The starting design is an 84-residue minibinder that lays its third and fourth helices across a mostly helical face of a DUF309 domain-containing protein from Deinococcus. All structures here are computed, and so is every verdict on whether an edit helps, hurts or preserves binding.

Target sequence: MNGPDHWTDRDAQAFARGAALFARGEWWEAHEAWEEPWQRAAGPDRAFLQALILLAAALHKRWHHGSLTHRNYHKAARYLDTLPPAYGGVDLARLRAEVWEALGDPARRPTLRPAPPATPIAPVPPGP

Starting design: QESEEEEEEAKEEFIERVKRAFKGKPRYLARALRAVYKNEEPLSREEYERLFERLMRYAELPSDDSPADLKQFDEFLDFYFSDV

Here is the predicted structure of the unmutated complex.
Amino acid sequence: MNGPDHWTDRDAQAFARGAALFARGEWWEAHEAWEEPWQRAAGPDRAFLQALILLAAALHKRWHHGSLTHRNYHKAARYLDTLPPAYGGVDLARLRAEVWEALGDPARRPTLRPAPPATPIAPVPPGP
Amino acid sequence: QESEEEEEEAKEEFIERVKRAFKGKPRYLARALRAVYKNEEPLSREEYERLFERLMRYAELPSDDSPADLKQFDEFLDFYFSDV
């Protein structure tokens, strides 16, 4: 998982380290790894990394501190709302759902999944 | 009760380290202290230690008056303190 195509090797490698840590449930370490490319990121890349960092923080607070407020999840959601459902090669819509499920179930193991192939969206029928 | 005492000790030690690290950088210091005092969800001692290591990047900057750097610092604190 390498992130947006325009990233440097340095940023892509830090992103991939965070993704591997996140998949293993090492969420504090994942959010630390993602801070590296976040410090250099701008625009949608920055919102993308902020959302990932906050999703990891939410899982950490839930399972290592017993937090039930999910404040970091809701912070992450505000950034996700500014992004398309797939960004940087990642299926963000699926990640958002998987993290929410994992906040309620310790057996769930959220991971960054590849964005699905682009599919043309059928036209919405005109309303009345 | 023991966990409350441990949390308070870790917080007090963190605050003292931050005051020393940001001596001469009052804009970063004010932001860090505000975030710590507003935060209702405790951090562990280990988490404070790792956070402090990452804070040093900001303490090592040449000044504390860049609006972009200050905004980045606010966003950074938001990753660690749920209530900021």

On binder helix 3, R50, R54 and R57 form salt bridges along an acidic strip of the target, made of E32, E35 and E36, while E47 hydrogen-bonds to target H60 and H65. Just before that helix, binder E41 reaches target S67 and T69. Helix 4 sets F76 and F79 against target W38, with F79 also touching I53 and L54. The binder's tail runs past target R71 and K75. Each trial edits the baseline, the best design so far.

Trial 1. Against the target, the Y80K variant is predicted to perform better than the starting design. The tyrosine, on binder helix 4, rests against target W28, H31 and E35 and hydrogen-bonds to E35. Lysine gives up that packing for a salt bridge with E35 and a hydrogen bond to H31, which suggests that a positive charge suits the acidic strip better than a ring does. Elsewhere, binder E41 pairs with target R71 and binder Y58 hydrogen-bonds to target Q39. Y80K joins the baseline.

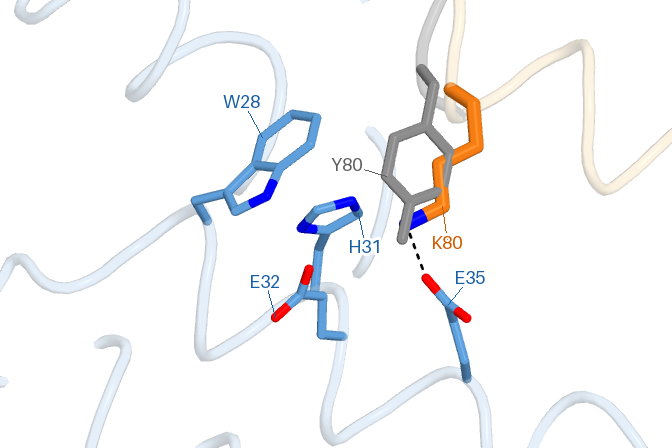
Y80K beside target W28, H31, E32 and E35, with the old side chain in gray, the new one in orange and target residues in blue. Here and below, any dashes link polar atoms that lie close in one sampled model; the text counts only contacts that most of the models share.

Trial 2. What is modeled here is R57G with Y58A, and the pair appears to impair binding severely. In the baseline these helix 3 residues both meet target Q39, R57 by packing and Y58 by a hydrogen bond. Neither small replacement keeps a steady contact. Glycine may also loosen the helix, but the two edits' effects cannot be separated.

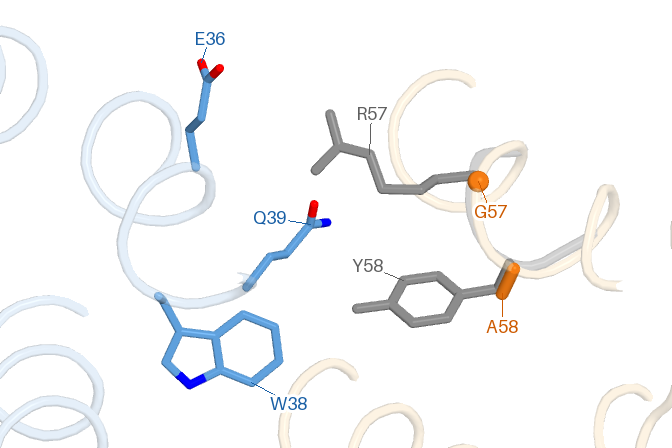
R57G and Y58A near target E36, W38 and Q39.

Trial 3. Versus the baseline, P42K with E47L is predicted to bind far worse. Binder P42, in the loop before helix 3, only grazes target K61 and H65, while E47 lies against target W28 and hydrogen-bonds to H60 and H65. The variant cannot be placed reliably on the target. Leucine has no way to make those side-chain hydrogen bonds, and lysine replaces a rigid residue with a positive charge near target K61, so either could be responsible.

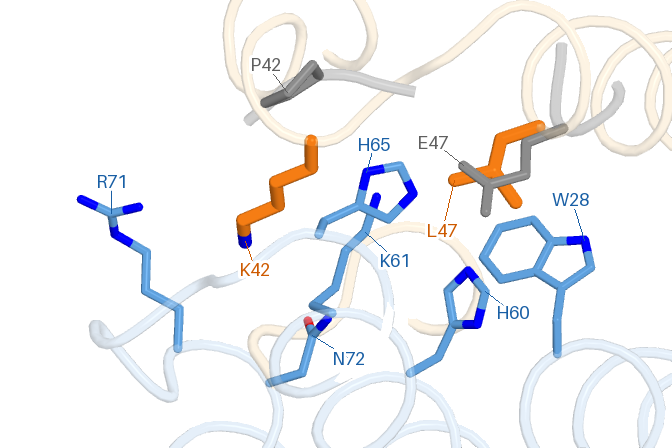
P42K and E47L, laid onto the earlier pose, near target W28, H60, K61 and H65.

Trial 4. R54H leaves the design, by prediction, about as good a binder. The arginine on helix 3 lies along target E32 and E35 and forms salt bridges with E35 and E36. Histidine loses the salt bridges but still covers E32 and E35 and hydrogen-bonds to E35. A full positive charge therefore seems optional if the side chain stays in close contact. The baseline keeps R54.

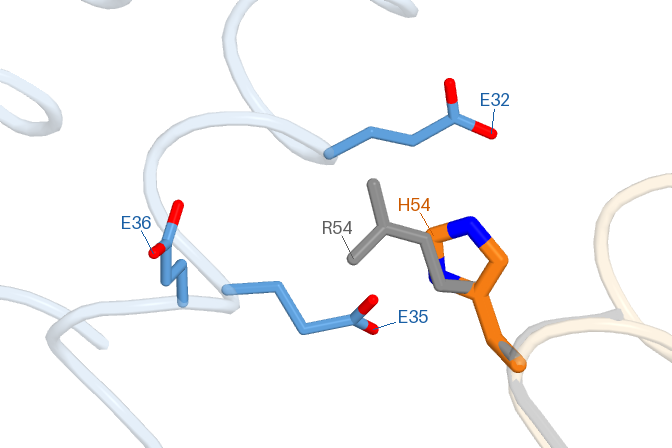
R54H against target E32, E35 and E36.

Trial 5. The S82P variant is predicted to perform far worse than the baseline. In the binder's tail, the serine hydrogen-bonds to target N72 and makes a backbone hydrogen bond with K75. Proline keeps the K75 bond and touches target K61 and N72, but loses the hydrogen bond to N72. The missing hydroxyl or the stiffer backbone could explain the drop.

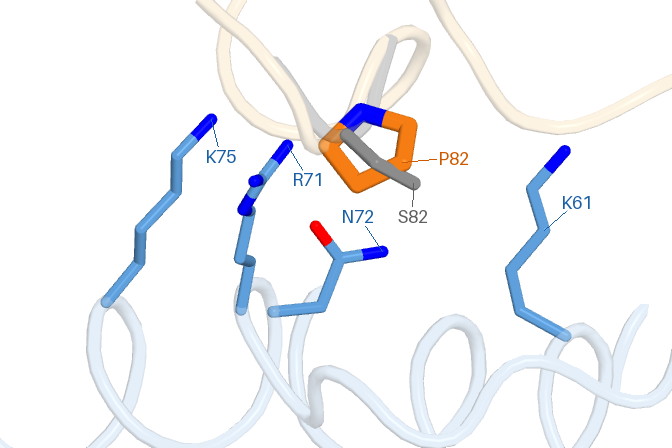
S82P among target K61, R71, N72 and K75.

Trial 6. F79Q is modeled next, and it appears to leave binding essentially unaffected. The phenylalanine on helix 4 nestles among target E35, W38, Q50, I53 and L54. Glutamine still touches W38, Q50 and I53 and adds a hydrogen bond to Q50, which may make up for the lost packing. Greasy as it looks, this site seems able to take a polar side chain. F79 stays in the baseline.

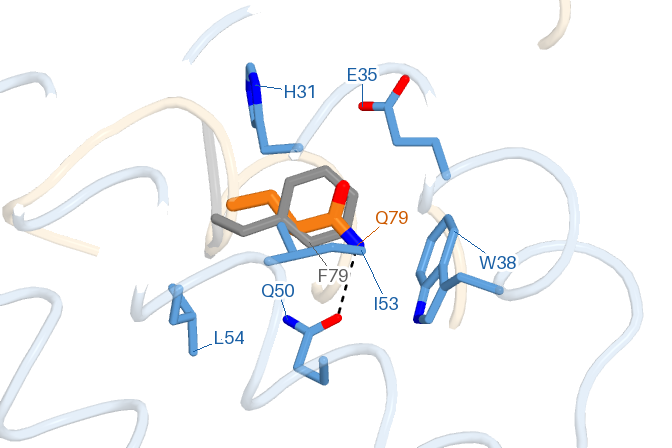
F79Q beside target E35, W38, Q50, I53 and L54.

Trial 7. Compared with the baseline, Q72R with D78E is predicted to bind better. Both sit on binder helix 4. Like the glutamine before it, R72 hydrogen-bonds to the backbone of target Q39 and touches R46, although it now brings like charges together and no longer meets W38. E78 keeps the aspartate's hydrogen bonds with target Q50 and K75 and loses the K75 salt bridge, but reaches target Y79 with both packing and a hydrogen bond. That extra reach is a plausible source of the gain, though neither edit is tested alone. Both join Y80K in the baseline.

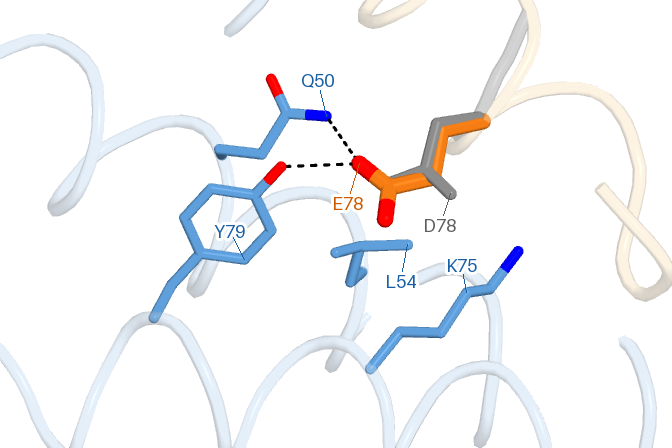
D78E near target Q50, L54, K75 and Y79.

Trial 8. E53K with D83N makes for a much weaker predicted binder. Position 53, on binder helix 3, has no steady contact before or after. In the tail, D83 forms a salt bridge with target R71, whereas the neutral asparagine finds no lasting partner. The binder also shifts, breaking hydrogen bonds from its E41 to target T69 and from its S82 to target N72. The lost salt bridge is the more direct explanation, but the charge reversal at 53 may contribute.

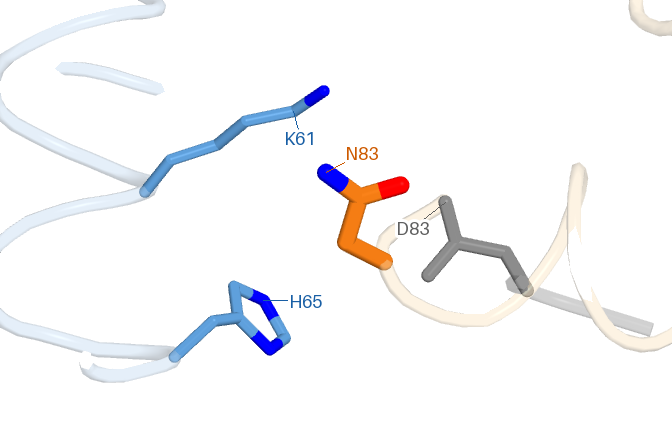
D83N near target K61 and H65, with the old binder laid onto the new pose.

Trial 9. The S44T variant is expected to perform far worse than the baseline. The serine, in the loop before helix 3, only brushes target H65, yet with threonine the model finds no trustworthy placement for the binder. The contacts do not explain this. Possibly the branched side chain disturbs the local shape of the loop.

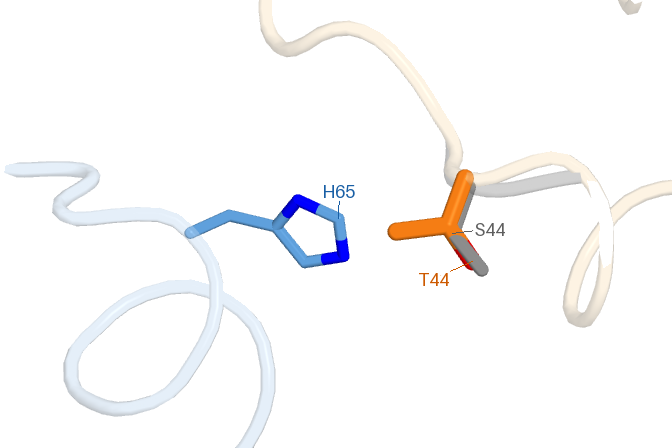
S44T, laid onto the earlier pose, beside target H65.

Trial 10. In the model, R54N appears to impair binding. The baseline arginine now forms salt bridges with target E32, E35 and E36 and lies against the first two. Asparagine retains only a hydrogen bond to E35. Histidine also gave up the salt bridges but kept the packing, so the likely problem is losing charge and surface contact together.

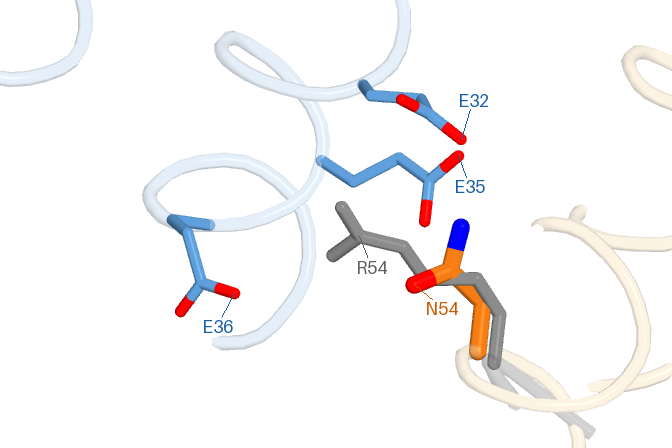
R54N facing target E32, E35 and E36.

Trial 11. Versus the baseline, E16R is predicted to bind about equally well. The position is on binder helix 1, away from the target, and neither residue makes a steady contact. Reversing a charge this far from the interface seems to matter little, and the edit is not kept.

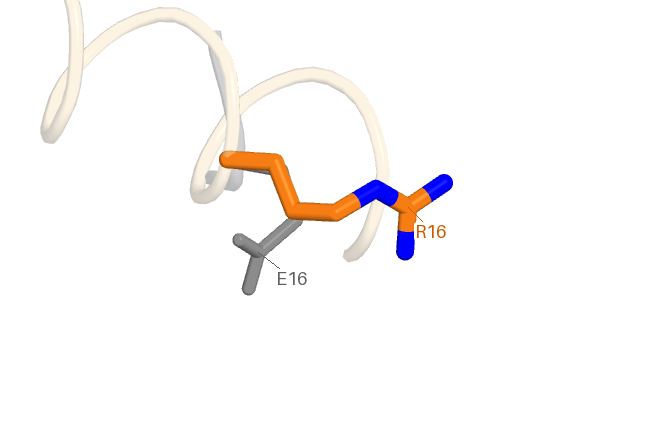
E16R, with no target residue close enough to be drawn.

Trial 12. E78H leaves the design a weaker binder in the prediction. Histidine still rests against target K75 and Y79 and keeps the backbone hydrogen bond with K75, but it loses the glutamate's hydrogen bonds to Q50 and Y79. Binder V84 loses its backbone hydrogen bond with K75 too. A bulky ring with no negative charge may fit poorly beside this target lysine.

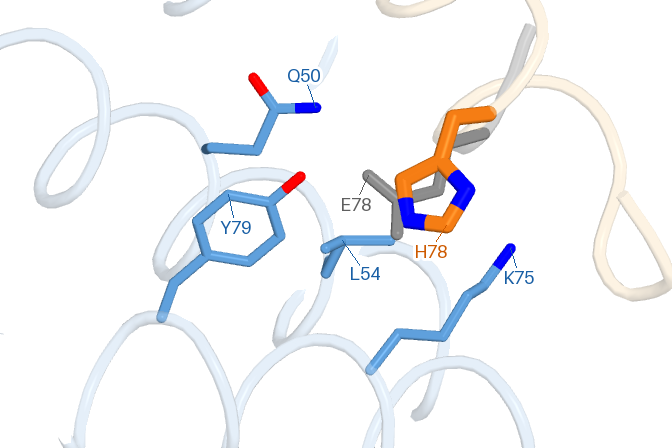
E78H near target Q50, L54, K75 and Y79.

Trial 13. The variant carrying F79I and S82P is predicted to perform worse than the baseline. Isoleucine touches the same target residues as the phenylalanine, including W38, I53 and L54. Proline again forfeits the hydrogen bond to target N72, this time touching K61 and making backbone hydrogen bonds with R71 and K75. Since S82P was harmful alone on an earlier baseline, it is the likelier cause.

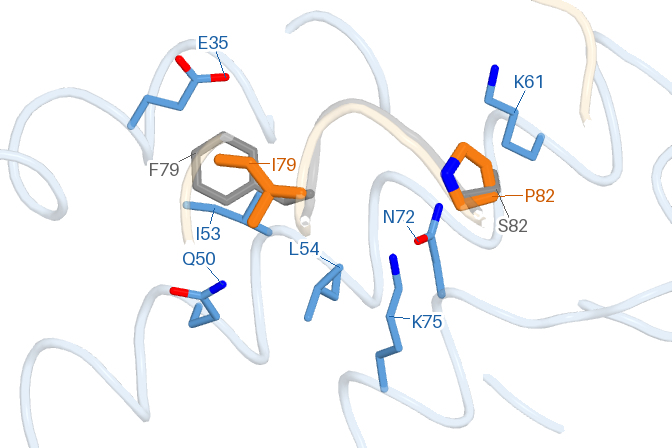
F79I and S82P near target Q50, I53, L54, K61, N72 and K75.

Trial 14. Modeled together, R50V and E78R appear to impair binding severely. On helix 3, valine swaps the arginine's salt bridge with target E32 for simple contact. On helix 4, the new arginine loses the hydrogen bonds to target Q50 and Y79, stays against K75 and comes close to the target's own R78. Lost attraction at one site and new repulsion at the other could both contribute.

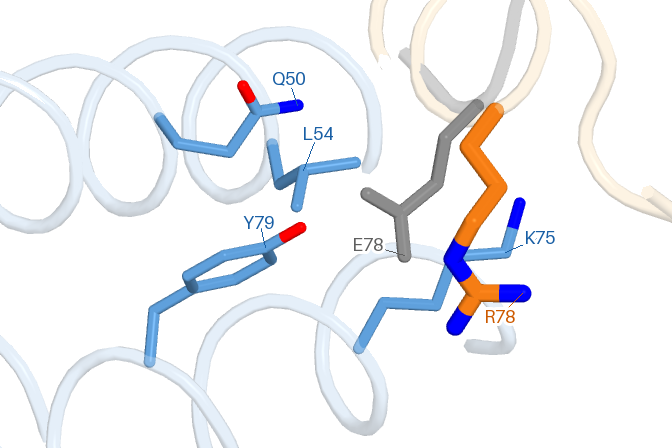
E78R beside target Q50, L54, K75 and Y79.

Trial 15. S44A with E75L is predicted to bind about as well as the baseline. Alanine brushes target H65 just as serine does, which fits the idea that threonine's trouble is its shape. On helix 4, leucine trades the glutamate's salt bridge with target R46 for contact with W38 and Q50, and keeps the backbone hydrogen bond with Q50. The added packing may offset the lost charge. Neither edit is carried forward.

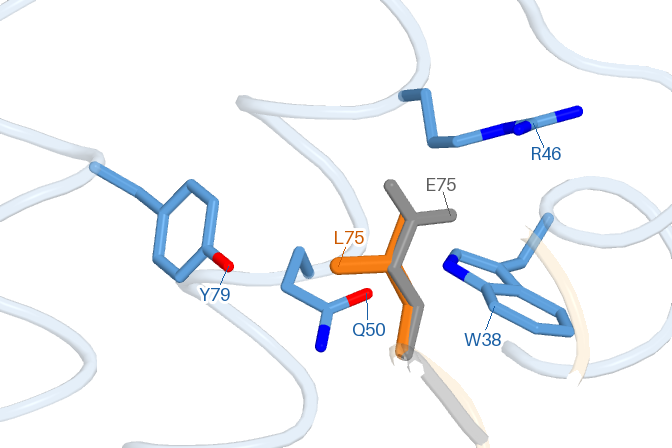
E75L among target W38, R46, Q50 and Y79.

Trial 16. L43A leaves a far weaker binder, as computed. The leucine, in the loop before helix 3, makes only glancing contact with target K61 and H65, but the alanine variant has no dependable position on the target. Such light contacts do not account for the loss. The leucine may instead support the loop and its neighbors, binder E41 and E47.

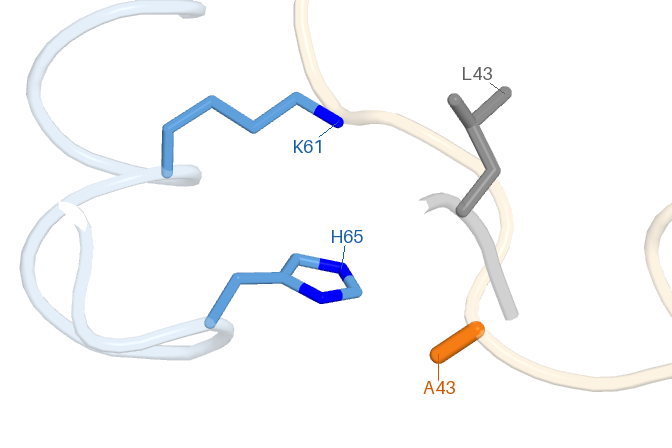
L43A, laid onto the earlier pose, near target K61 and H65.

Trial 17. The variant with R72E and E78A is predicted to perform on par with the baseline. Binder E72 loses the hydrogen bond to the backbone of target Q39 and moves against W38, ending the like-charge encounter with R46. Binder A78 keeps only the backbone hydrogen bond with target K75. Relief at 72 might offset a loss at 78, or the glutamate's side-chain bonds may matter less than they seem to. The baseline is unchanged.

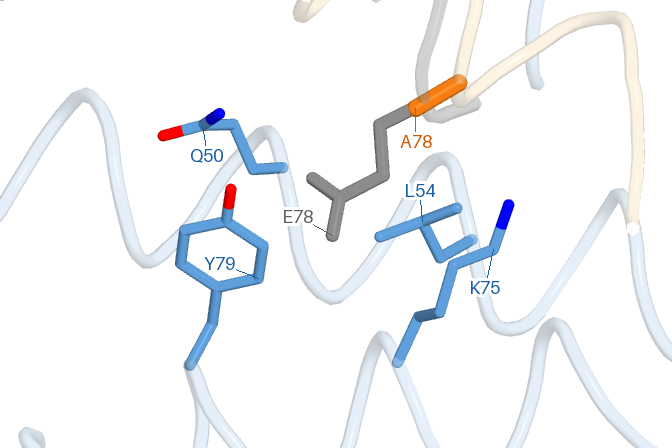
E78A near target Q50, L54, K75 and Y79.

Trial 18. The model of Y58F with D83F points to impaired binding. Binder Y58 only skims target W38 and Q39, and F58 makes no steady contact. F83 gives up the salt bridge with target R71 and settles into a largely hydrophobic patch that includes target W27, W28, I53 and A57. The binder shifts, so that its E41 trades target S67 and T69 for K61 and R71, and its R50 loses the salt bridge with target E32. The new packing apparently does not repay these losses.

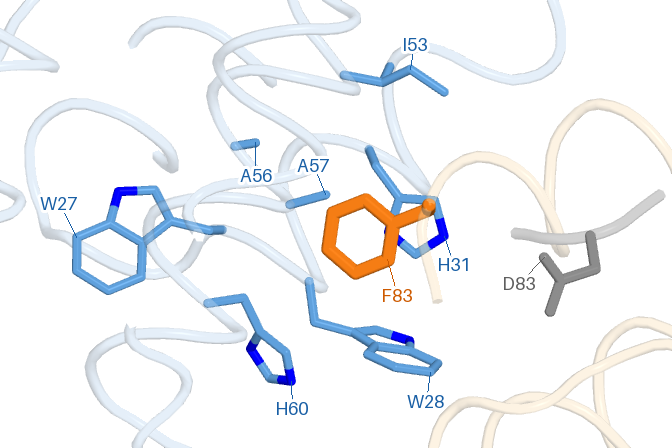
D83F among target W27, W28, H31, I53, A57 and H60, with the old binder laid onto the new pose.

The best design overall is the one from trial 7, carrying Q72R, D78E and Y80K. It is predicted to bind better than the start, and its interface is modeled with confidence.

Final design: QESEEEEEEAKEEFIERVKRAFKGKPRYLARALRAVYKNEEPLSREEYERLFERLMRYAELPSDDSPADLKRFDEFLEFKFSDV

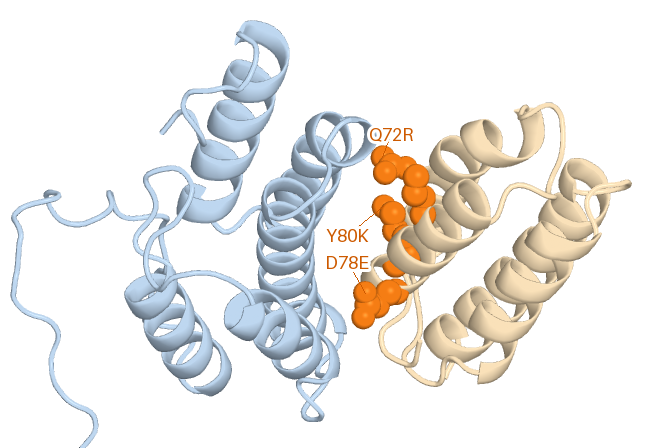
The final complex, with the target in pale blue, the binder in pale orange and the side chains that differ from the start as orange spheres.

Against this target, the predictions favor positive charge along the acidic strip of E32, E35 and E36, supplied by binder R50, R54, R57 and K80. Lysine at 80 is the only gain traced to a single edit. Position 54 also accepts histidine, which keeps the packing, but does worse with asparagine.

Near target R71, N72 and K75, the predictions favor serine at binder position 82 and, on evidence from paired edits, aspartate at 83 and glutamate at 78. Alanine at 78 is tolerated alongside R72E, while variants with histidine or arginine there lose ground. Around target W38 there is more freedom: binder position 79 takes phenylalanine or glutamine, and 72 and 75 accept quite different side chains in the pairs tried.

The loop and helix start facing target H60, K61 and H65 look least forgiving. The predictions favor keeping binder E41, P42 and E47 with their hydrogen bonds, leucine at 43, and a small unbranched residue at 44. They also argue against proline at 82, against stripping the side chains from 57 and 58 together, and against chasing hydrophobic contact at the cost of the polar contacts that appear to hold the binder in place.